Tuning a nanobody against an antirestriction protein

The target, an antirestriction protein from Alphaproteobacteria: MEFLPKLFGTSLTIIGENSVYTFMEQLCSDYNGGFWQFFETDDGALYMAPDGPARMKLAWDGNGFEGEMSNDAAGIIATLFALSHMSMAFRGADQLAEHYHRLLDFAAEHEDSRMIFAAID

The starting binder, a 116-residue nanobody: QVQLQESGGGLVQAGGSLRLSCVASGRIDSLYYMVWFRQAPGKERKFVAAIGSNGTSAAESVKGRFTISRDNAKNTVHLQMNSLKPEDTAVYYCHSVDMLSNKEYWGKGTQVTVSS

This is the structural model for those sequences.
């Protein structure tokens, strides 16, 4: 199964991918598109992350977060935001919540763990 | 504060068509998805179709028969329901989640009844 259907389910693939990009647009005022990479970790966590720039500045008005982190961590944050929001928008698609929690477990051991958890708090 | 209002429900013969509308009002700038759910008597609410900024989705049970579309000028989402079957009988709800606050909004629902 290709990555995006694995992450979001076949029926929500297009909406899911666009949700991640939309959240990145809201999180990062300097964001203007570019290429993204897809990641599956050894423990089966799935996320998307932009190819660059290597350091990204994110802010979220909803919880007052501001911070600078790697593009990998920024991607994890955007993926977590999308999964959380979609799990409420598409109640009954339980795989979204399962993928959210699996990604949280991965994020807990990430180099930028503090920044990731501050962003989603 | 967001209000969602459905309309267009009614009684229709099997094989017929209905067009539902959901009008959003209030602070709607952060409502990026509009989702239709339906709830038959004694059953849980189930996903029907959704429209986002770029793209749509539909449940397998309605694919090819139901089409979701959006009129941004009127802040309205439509669900065109063709080839209706008695199993489509339900209260249809529109639903959205505020992207910034994660607050959920539900309309009051509109009844669709499909007679055989």
């Amino acid at each position: 199964m290709e990555f995006l259907p694995k992450l979001f389910g076949t029926s929500l693939t297009i909406i899911g991918e666009n949700s991640v990009y939309t959240f990145m647009e809201q999180l990062c005022s300097d964001y203007n598109g570019g290429f993204w990479q897809f990641f599956e970790t050894d423990d089966g966590a799935l996320y998307m992350a932009p190819d660059g720039p290597a350091r990204m500045k994110l802010a979220w008005d909803g919880n007052g977060f501001e911070g600078e982190m790697s593009n990998d961590a920024a991607g994890i944050i955007a993926t977590l935001f999308a999964l959380s929001h979609m799990s409420m928008a598409f109640r009954g698609a339980d795989q979204l919540a399962e993928h959210y929690h699996r990604l949280l477990d991965f994020a807990a051991e990430h180099e930028d763990s503090r920044m990731i958890f501050a962003a989603i708090d | 504060q967001v209000q969602l209002q459905e309309s267009g429900g009614g009684l229709v013969q099997a094989g017929g068509s209905l067009r539902l509308s959901c009008v959003a009002s209030g602070r709607i700038d952060s409502l990026y998805y509009m989702v239709w759910f339906r709830q038959a008597p004694g059953k849980e609410r189930k996903f029907v179709a959704a429209i986002g900024s770029n793209g749509t989705s539909a449940a397998e049970s309605v694919k090819g028969r139901f089409t979701i579309s959006r009129d941004n000028a009127k802040n309205t989402v439509h669900l065109q329901m063709n080839s209706l079957k008695p199993e489509d009988t339900a209260v249809y709800y529109c639903h959205s989640v505020d992207m910034l606050s994660n607050k959920e909004y539900w309309g009051k629902g509109t009844q669709v009844t499909v007679s055989s």

Residues are numbered sequentially along each chain, not by an antibody scheme. The site on the target included helical residues from I14 to F23 and from H85 to A89, W60 on a strand, and loop residues such as S11, F90 and R91. The nanobody met it with all three binding loops, CDR1, CDR2 and CDR3, and with framework residues F37 and F47.

All structures and binding changes here were computed, and none was measured in the lab. Each design was made from, and compared with, the best one so far, called the parent. Mutations always refer to the nanobody.

The N102D variant was predicted to bind the target about as well as the starting design. In CDR3, N102 lay against target M88. Aspartate, similar in shape but negatively charged, kept that contact and added a hydrogen bond to target H85. The extra bond brought no evident benefit, and the mutation was not kept.

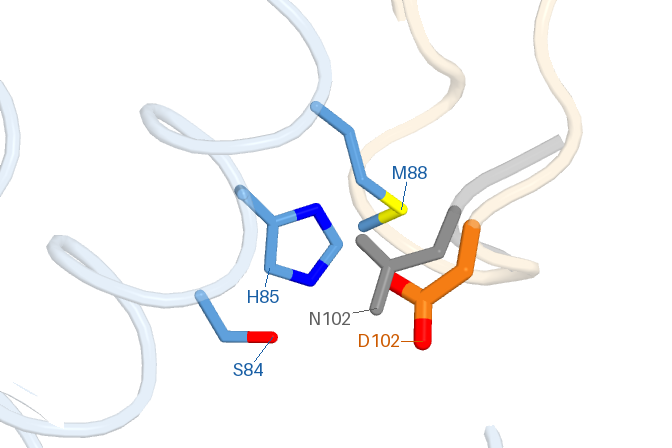
N102D beside target S84, H85 and M88, with the old side chain gray, the new one orange and target residues blue. Dashes in these pictures mark polar contacts in a single prediction; some don't hold up in repeat predictions, and the text doesn't count them.

For Y33T with H95I, the predicted change in binding was a large decrease. Y33 in CDR1 had rested against target I15 and H85 and hydrogen-bonded to S19. H95 in CDR3 had touched target A89 and hydrogen-bonded to the backbone of M88. The variant could not be placed reliably on the target, so its contacts were unknown and neither mutation could be blamed individually. Both were dropped.

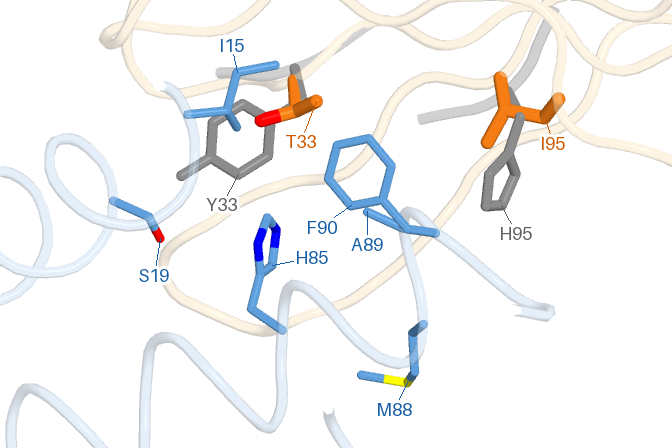
Y33T and H95I overlaid on the parent's pose, with target I15, S19, H85, M88, A89 and F90.

Together, S57A and L100I improved predicted affinity. S57 in CDR2 had hydrogen-bonded to the backbone of target S11, whereas alanine only grazed S11, L12 and I15. In CDR3, isoleucine lay against target W60 as leucine had. Elsewhere, binder N54 settled against target N18, and binder M99 against target H85. The serine's bond was apparently dispensable, though the credit could not be divided between the mutations. This design became the parent.

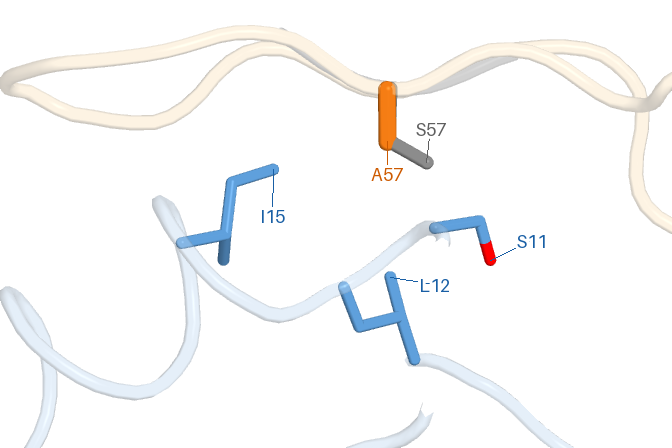
S57A with target S11, L12 and I15.

The variant combining G52M, A58Y and M99F was expected to gain affinity. In CDR2, G52 had only brushed target I15, while methionine supplied a side chain that reached both I15 and N18. Position 58 stayed marginal, near target S11. In CDR3, phenylalanine kept methionine's contacts with target T22, F23 and H85 and exchanged Q26 for S19, while binder Y33 lost its hydrogen bond to S19. Filling the space beside I15 plausibly helped, but no mutation was isolated. All three were carried forward.

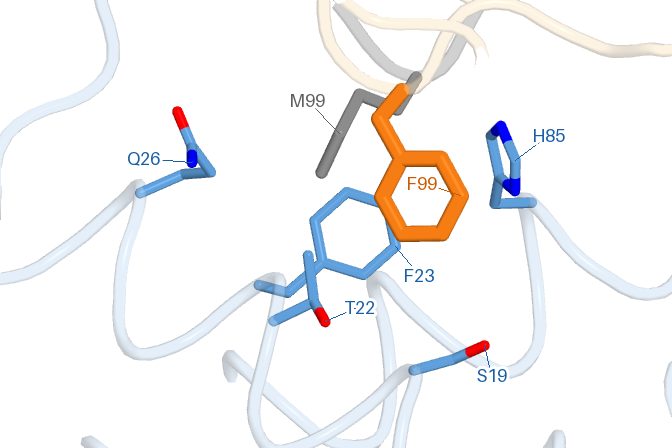
M99F with target S19, T22, F23, Q26 and H85.

The T56V variant was predicted to bind about as well as the parent. Valine resembles threonine with its hydroxyl replaced by a methyl, and either residue in this CDR2 position merely skimmed target I15. Binder N54 lost its hold on target N18 without evident cost. The parent was retained.

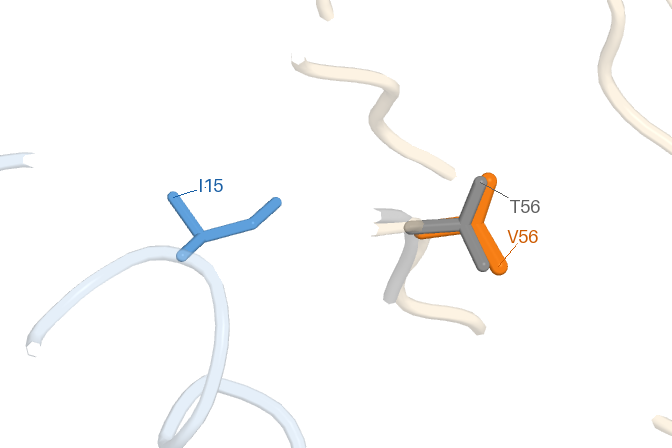
T56V beside target I15.

For F99I, the computed change in binding was an increase. Phenylalanine had lain against target S19, T22, F23 and H85. Isoleucine kept F23 and H85, reached W60 and formed a backbone hydrogen bond to H85, as binder V97 lost its own. Binder Y33 also regained its bond to target S19 and its contact with M86, and binder V35 met target A89. The smaller, branched side chain probably fitted these aromatic surroundings better and left room for Y33. This design became the parent.

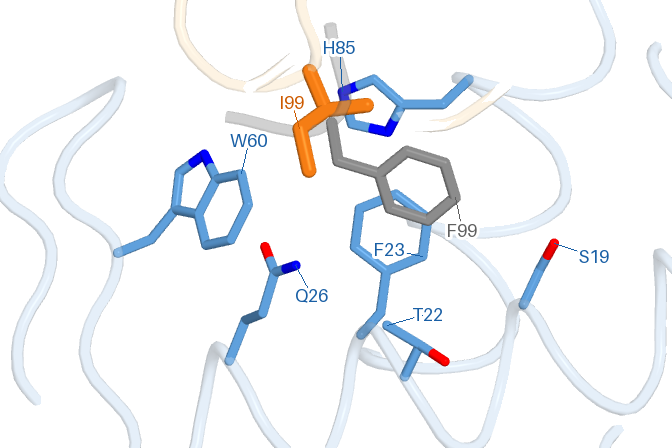
F99I with target S19, T22, F23, Q26, W60 and H85.

Introducing Y33V, N54D and I99W sharply weakened predicted affinity. Y33 had spanned target I15, H85, M86, A89 and F90 while bonding to S19, but valine scarcely reached A89 and F90. D54 made no consistent contact where asparagine had held target N18. Tryptophan kept F23 and the backbone bond to H85 but lay toward target T22 and Q26 instead of W60. Losing the tyrosine's broad contact was a plausible cause, although any of the three could have contributed. None was kept.

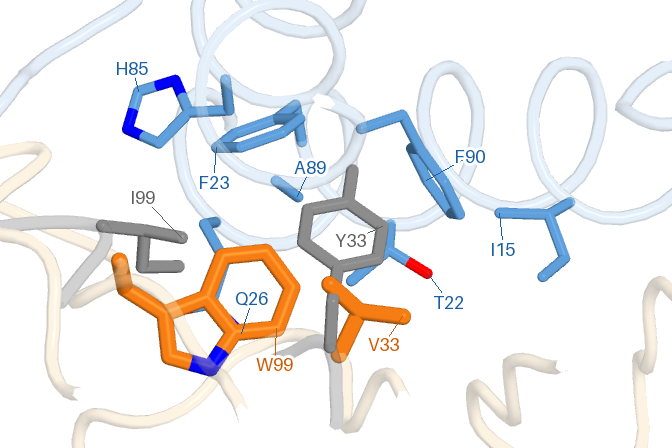
Y33V and I99W with target I15, T22, F23, Q26, H85, A89 and F90.

The A50D variant was expected to lose much of the parent's affinity. A50 in CDR2 sat against target F90, as did binder V35, F37 and F47. No trustworthy pose emerged for the variant. A likely reason was that aspartate forced a larger, charged group into this hydrophobic cluster, where it would give up water without finding a partner. Alanine stayed.

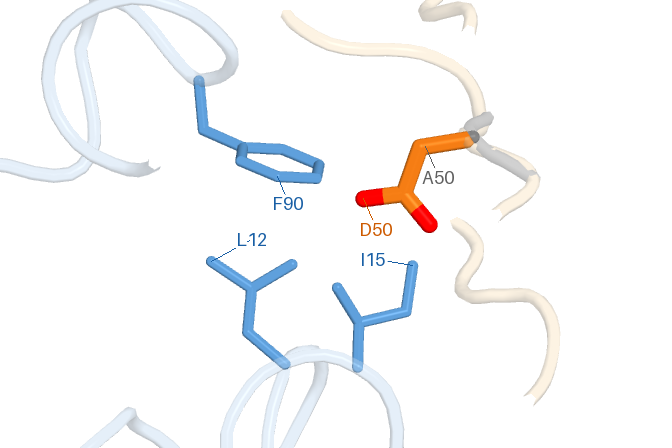
A50D overlaid on the parent's pose, with target L12, I15 and F90.

The H95V variant was predicted to bind far worse. Histidine had touched target A89 and hydrogen-bonded to the backbone of M88, which a valine side chain cannot do. As with the earlier design containing H95I, the complex could not be modelled with confidence. Both results suggested that this position needed histidine's reach and polar ring, and it was retained.

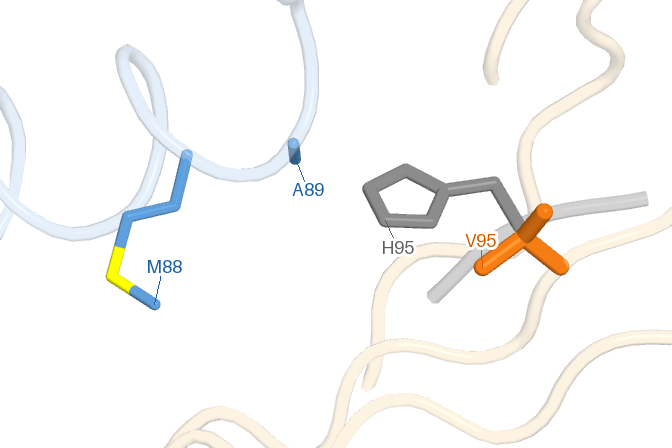
H95V with target M88 and A89.

For I100R, predicted binding showed essentially no change. Arginine preserved isoleucine's contact with target W60 and added a hydrogen bond to Q26 and a salt bridge with D61. Such polar contacts often only repay the cost of shedding water and ordering a long side chain, which may have been the case here. The parent kept I100.

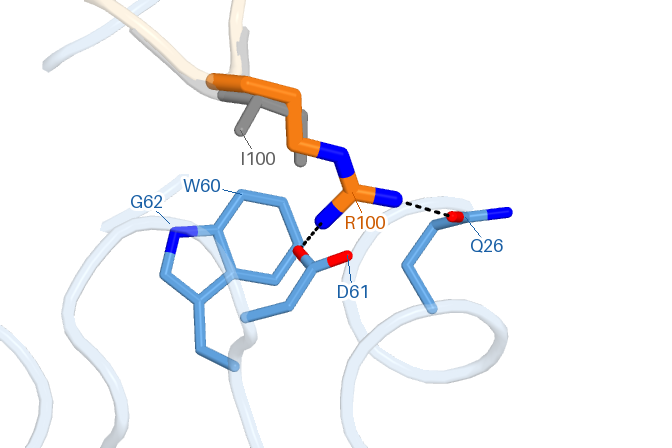
I100R with target Q26, W60, D61 and G62.

G55E left predicted affinity about where it was. This CDR2 glycine had made only glancing contact with target I14 and I15. Glutamate leaned against I14 and hydrogen-bonded to N18, but binder N54 and M52 both let go of N18, with M52 shifting toward target S19 and T22. The loop seemed to trade one set of contacts for another, and the mutation was not adopted.

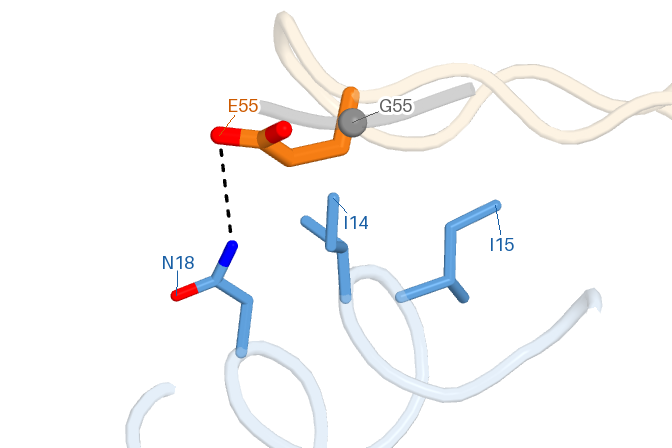
G55E with target I14, I15 and N18.

The E104R variant was expected to suffer a large loss of affinity. E104 in CDR3 had touched target M88 and formed a salt bridge with R91. Arginine kept the M88 contact but put a positive charge near another, and binder H95 lost its bond to the M88 backbone. A new contact between binder W106 and target R91 did not compensate. The charge pairing probably helped secure this part of the interface, and glutamate stayed.

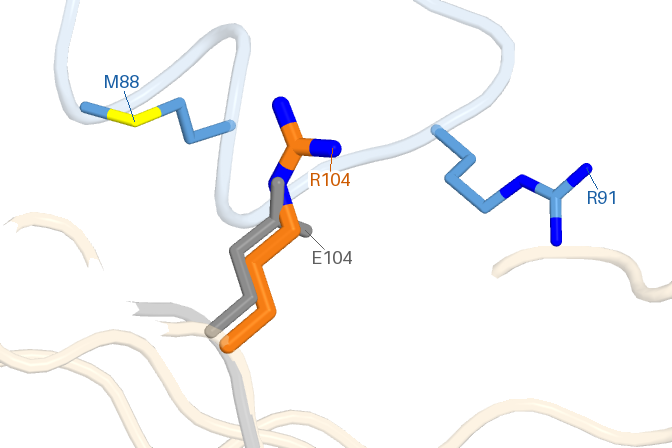
E104R with target M88 and R91.

The I99R variant was predicted to bind worse than the parent. Arginine still touched target F23 and H85 and gained a hydrogen bond to Q26, but gave up W60 and the backbone bond to H85. Binder V35 also lost target A89. Together with the gain from F99I, this suggested a preference for a compact hydrophobic residue here, so isoleucine remained.

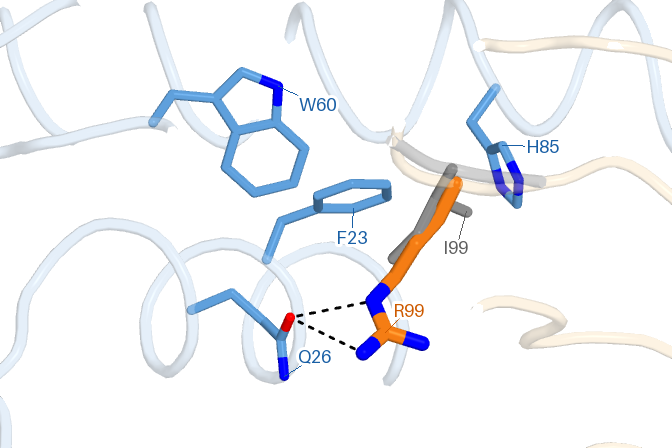
I99R with target F23, Q26, W60 and H85.

For Y32H, Y58K and I100P together, the computed change in binding was a steep decrease. In CDR1, Y32 had rested on target T22, whereas histidine touched F23 and hydrogen-bonded to Q26. Lysine, like tyrosine before it, hardly met target S11. Proline touched target W60 and G62, but neighbouring I99 lost its backbone bond to H85. Proline's rigid ring may have distorted CDR3, though the other mutations could not be excluded. All were discarded.

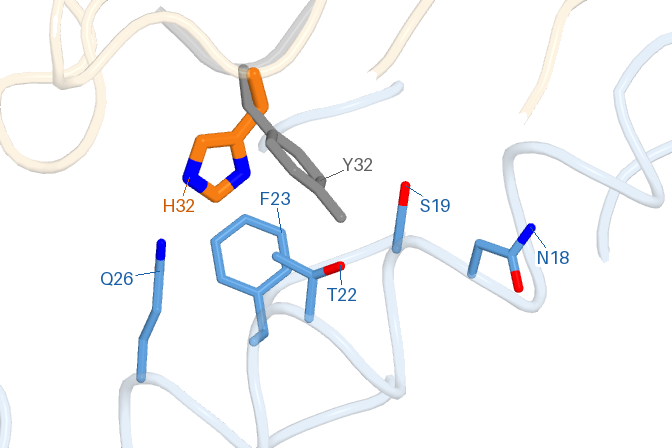
Y32H with target N18, S19, T22, F23 and Q26.

G55L made little difference to predicted affinity. Leucine lay against target I14 and N18, more contact than glycine had managed, but binder N54 and M52 again lost N18. A charged and a hydrophobic side chain had now produced much the same exchange, suggesting that this position was tolerant but offered little to gain. The parent was unchanged.

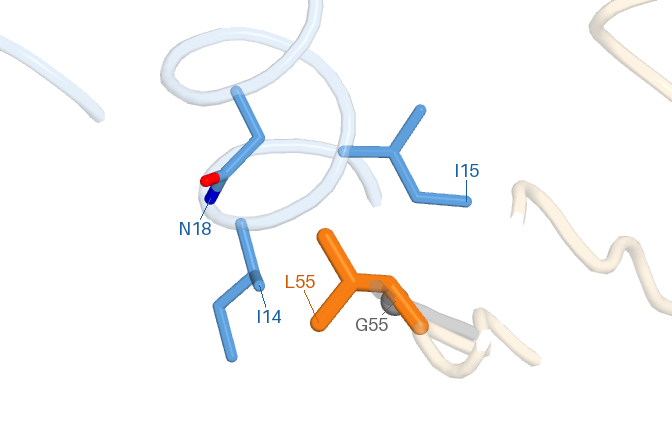
G55L with target I14, I15 and N18.

The Y33D variant was expected to lose a great deal of affinity. Aspartate offered only a hydrogen bond to target H85, in place of tyrosine's bond to S19 and its broad contact from I15 to F90. Binder V35 lost target A89, and binder I99 lost its backbone bond to H85. A short, charged residue probably both underfilled this largely hydrophobic space and suited it poorly. Tyrosine was kept.

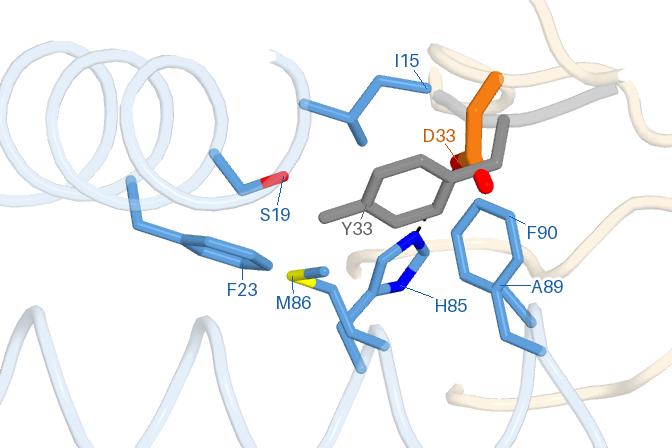
Y33D with target I15, S19, F23, H85, M86, A89 and F90.

The Y33T variant, this time with no accompanying mutation, was predicted to bind worse. Threonine hydrogen-bonded to target H85 and still touched F90, but lost I15, S19, M86 and A89. The decline was milder than with aspartate, perhaps because threonine is uncharged and kept some hydrophobic contact. Every smaller replacement tried had left much of the tyrosine's footprint uncovered, and Y33 stayed.

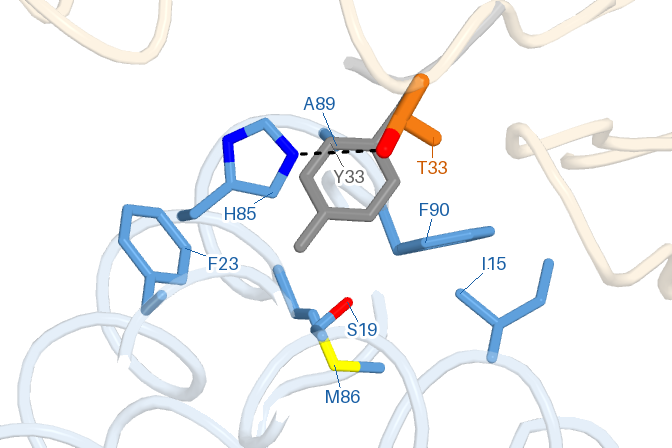
Y33T with target I15, S19, F23, H85, M86, A89 and F90.

The pair V35T and I100T greatly weakened predicted affinity. V35 in CDR1 had nestled against target A89 and F90, while threonine instead hydrogen-bonded to the A89 backbone. T100 only grazed target W60, D61 and G62. Binder H95 and E104 also lost contacts with target M88. Both mutations put a polar group where a hydrophobic one had fitted, which may explain the loss, but their effects could not be separated. Neither was kept.

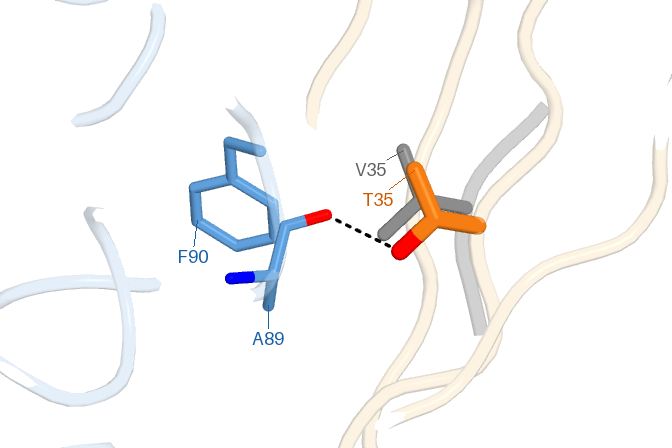
V35T with target A89 and F90.

The best design overall carried G52M, S57A, A58Y, M99I (by way of phenylalanine) and L100I. It was predicted to bind far better than the starting nanobody, with a confidently modelled interface.

Its sequence: QVQLQESGGGLVQAGGSLRLSCVASGRIDSLYYMVWFRQAPGKERKFVAAIMSNGTAYAESVKGRFTISRDNAKNTVHLQMNSLKPEDTAVYYCHSVDIISNKEYWGKGTQVTVSS

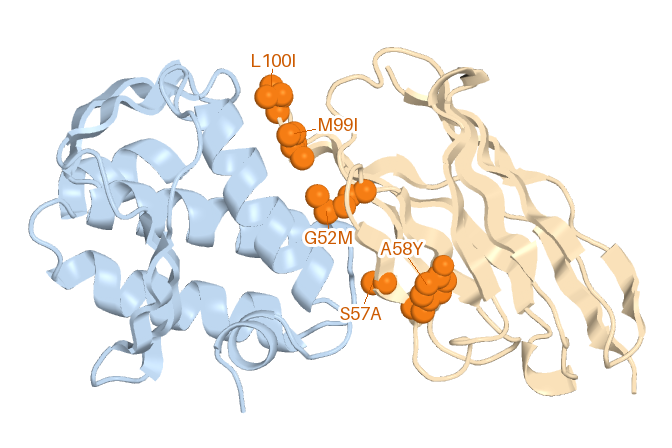
The whole final complex, with the target pale blue, the binder pale orange and side chains that differ from the start shown as orange spheres.

For this target, the predictions favor a close hydrophobic fit held by a few well-placed polar groups. Binder position 33 wants a large aromatic residue, with tyrosine bridging target I15 and the H85 to F90 stretch while bonding to S19. Target F90 is best left surrounded by nonpolar residues, here binder V35, F37, F47 and a small A50. Binder H95 should keep its bond to the target M88 backbone, and position 104 should stay acidic opposite target R91. At binder position 99, compact, branched isoleucine is favored against target F23, W60 and H85.

Binder M52 beside target I15, A57 nearby and I100 against target W60 belong to the favored design, but each arrived with other mutations. Binder positions 55, 56 and 102 tolerated the substitutions tried, as did 100 with arginine, yet added hydrogen bonds or a salt bridge among them brought no predicted gain. The predictions argue against shrinking binder Y33, replacing H95 with an aliphatic residue, putting charge at 33, 50 or 99, and reversing the charge at 104. Less certainly, they also caution against a polar residue at 35 and proline or threonine at 100.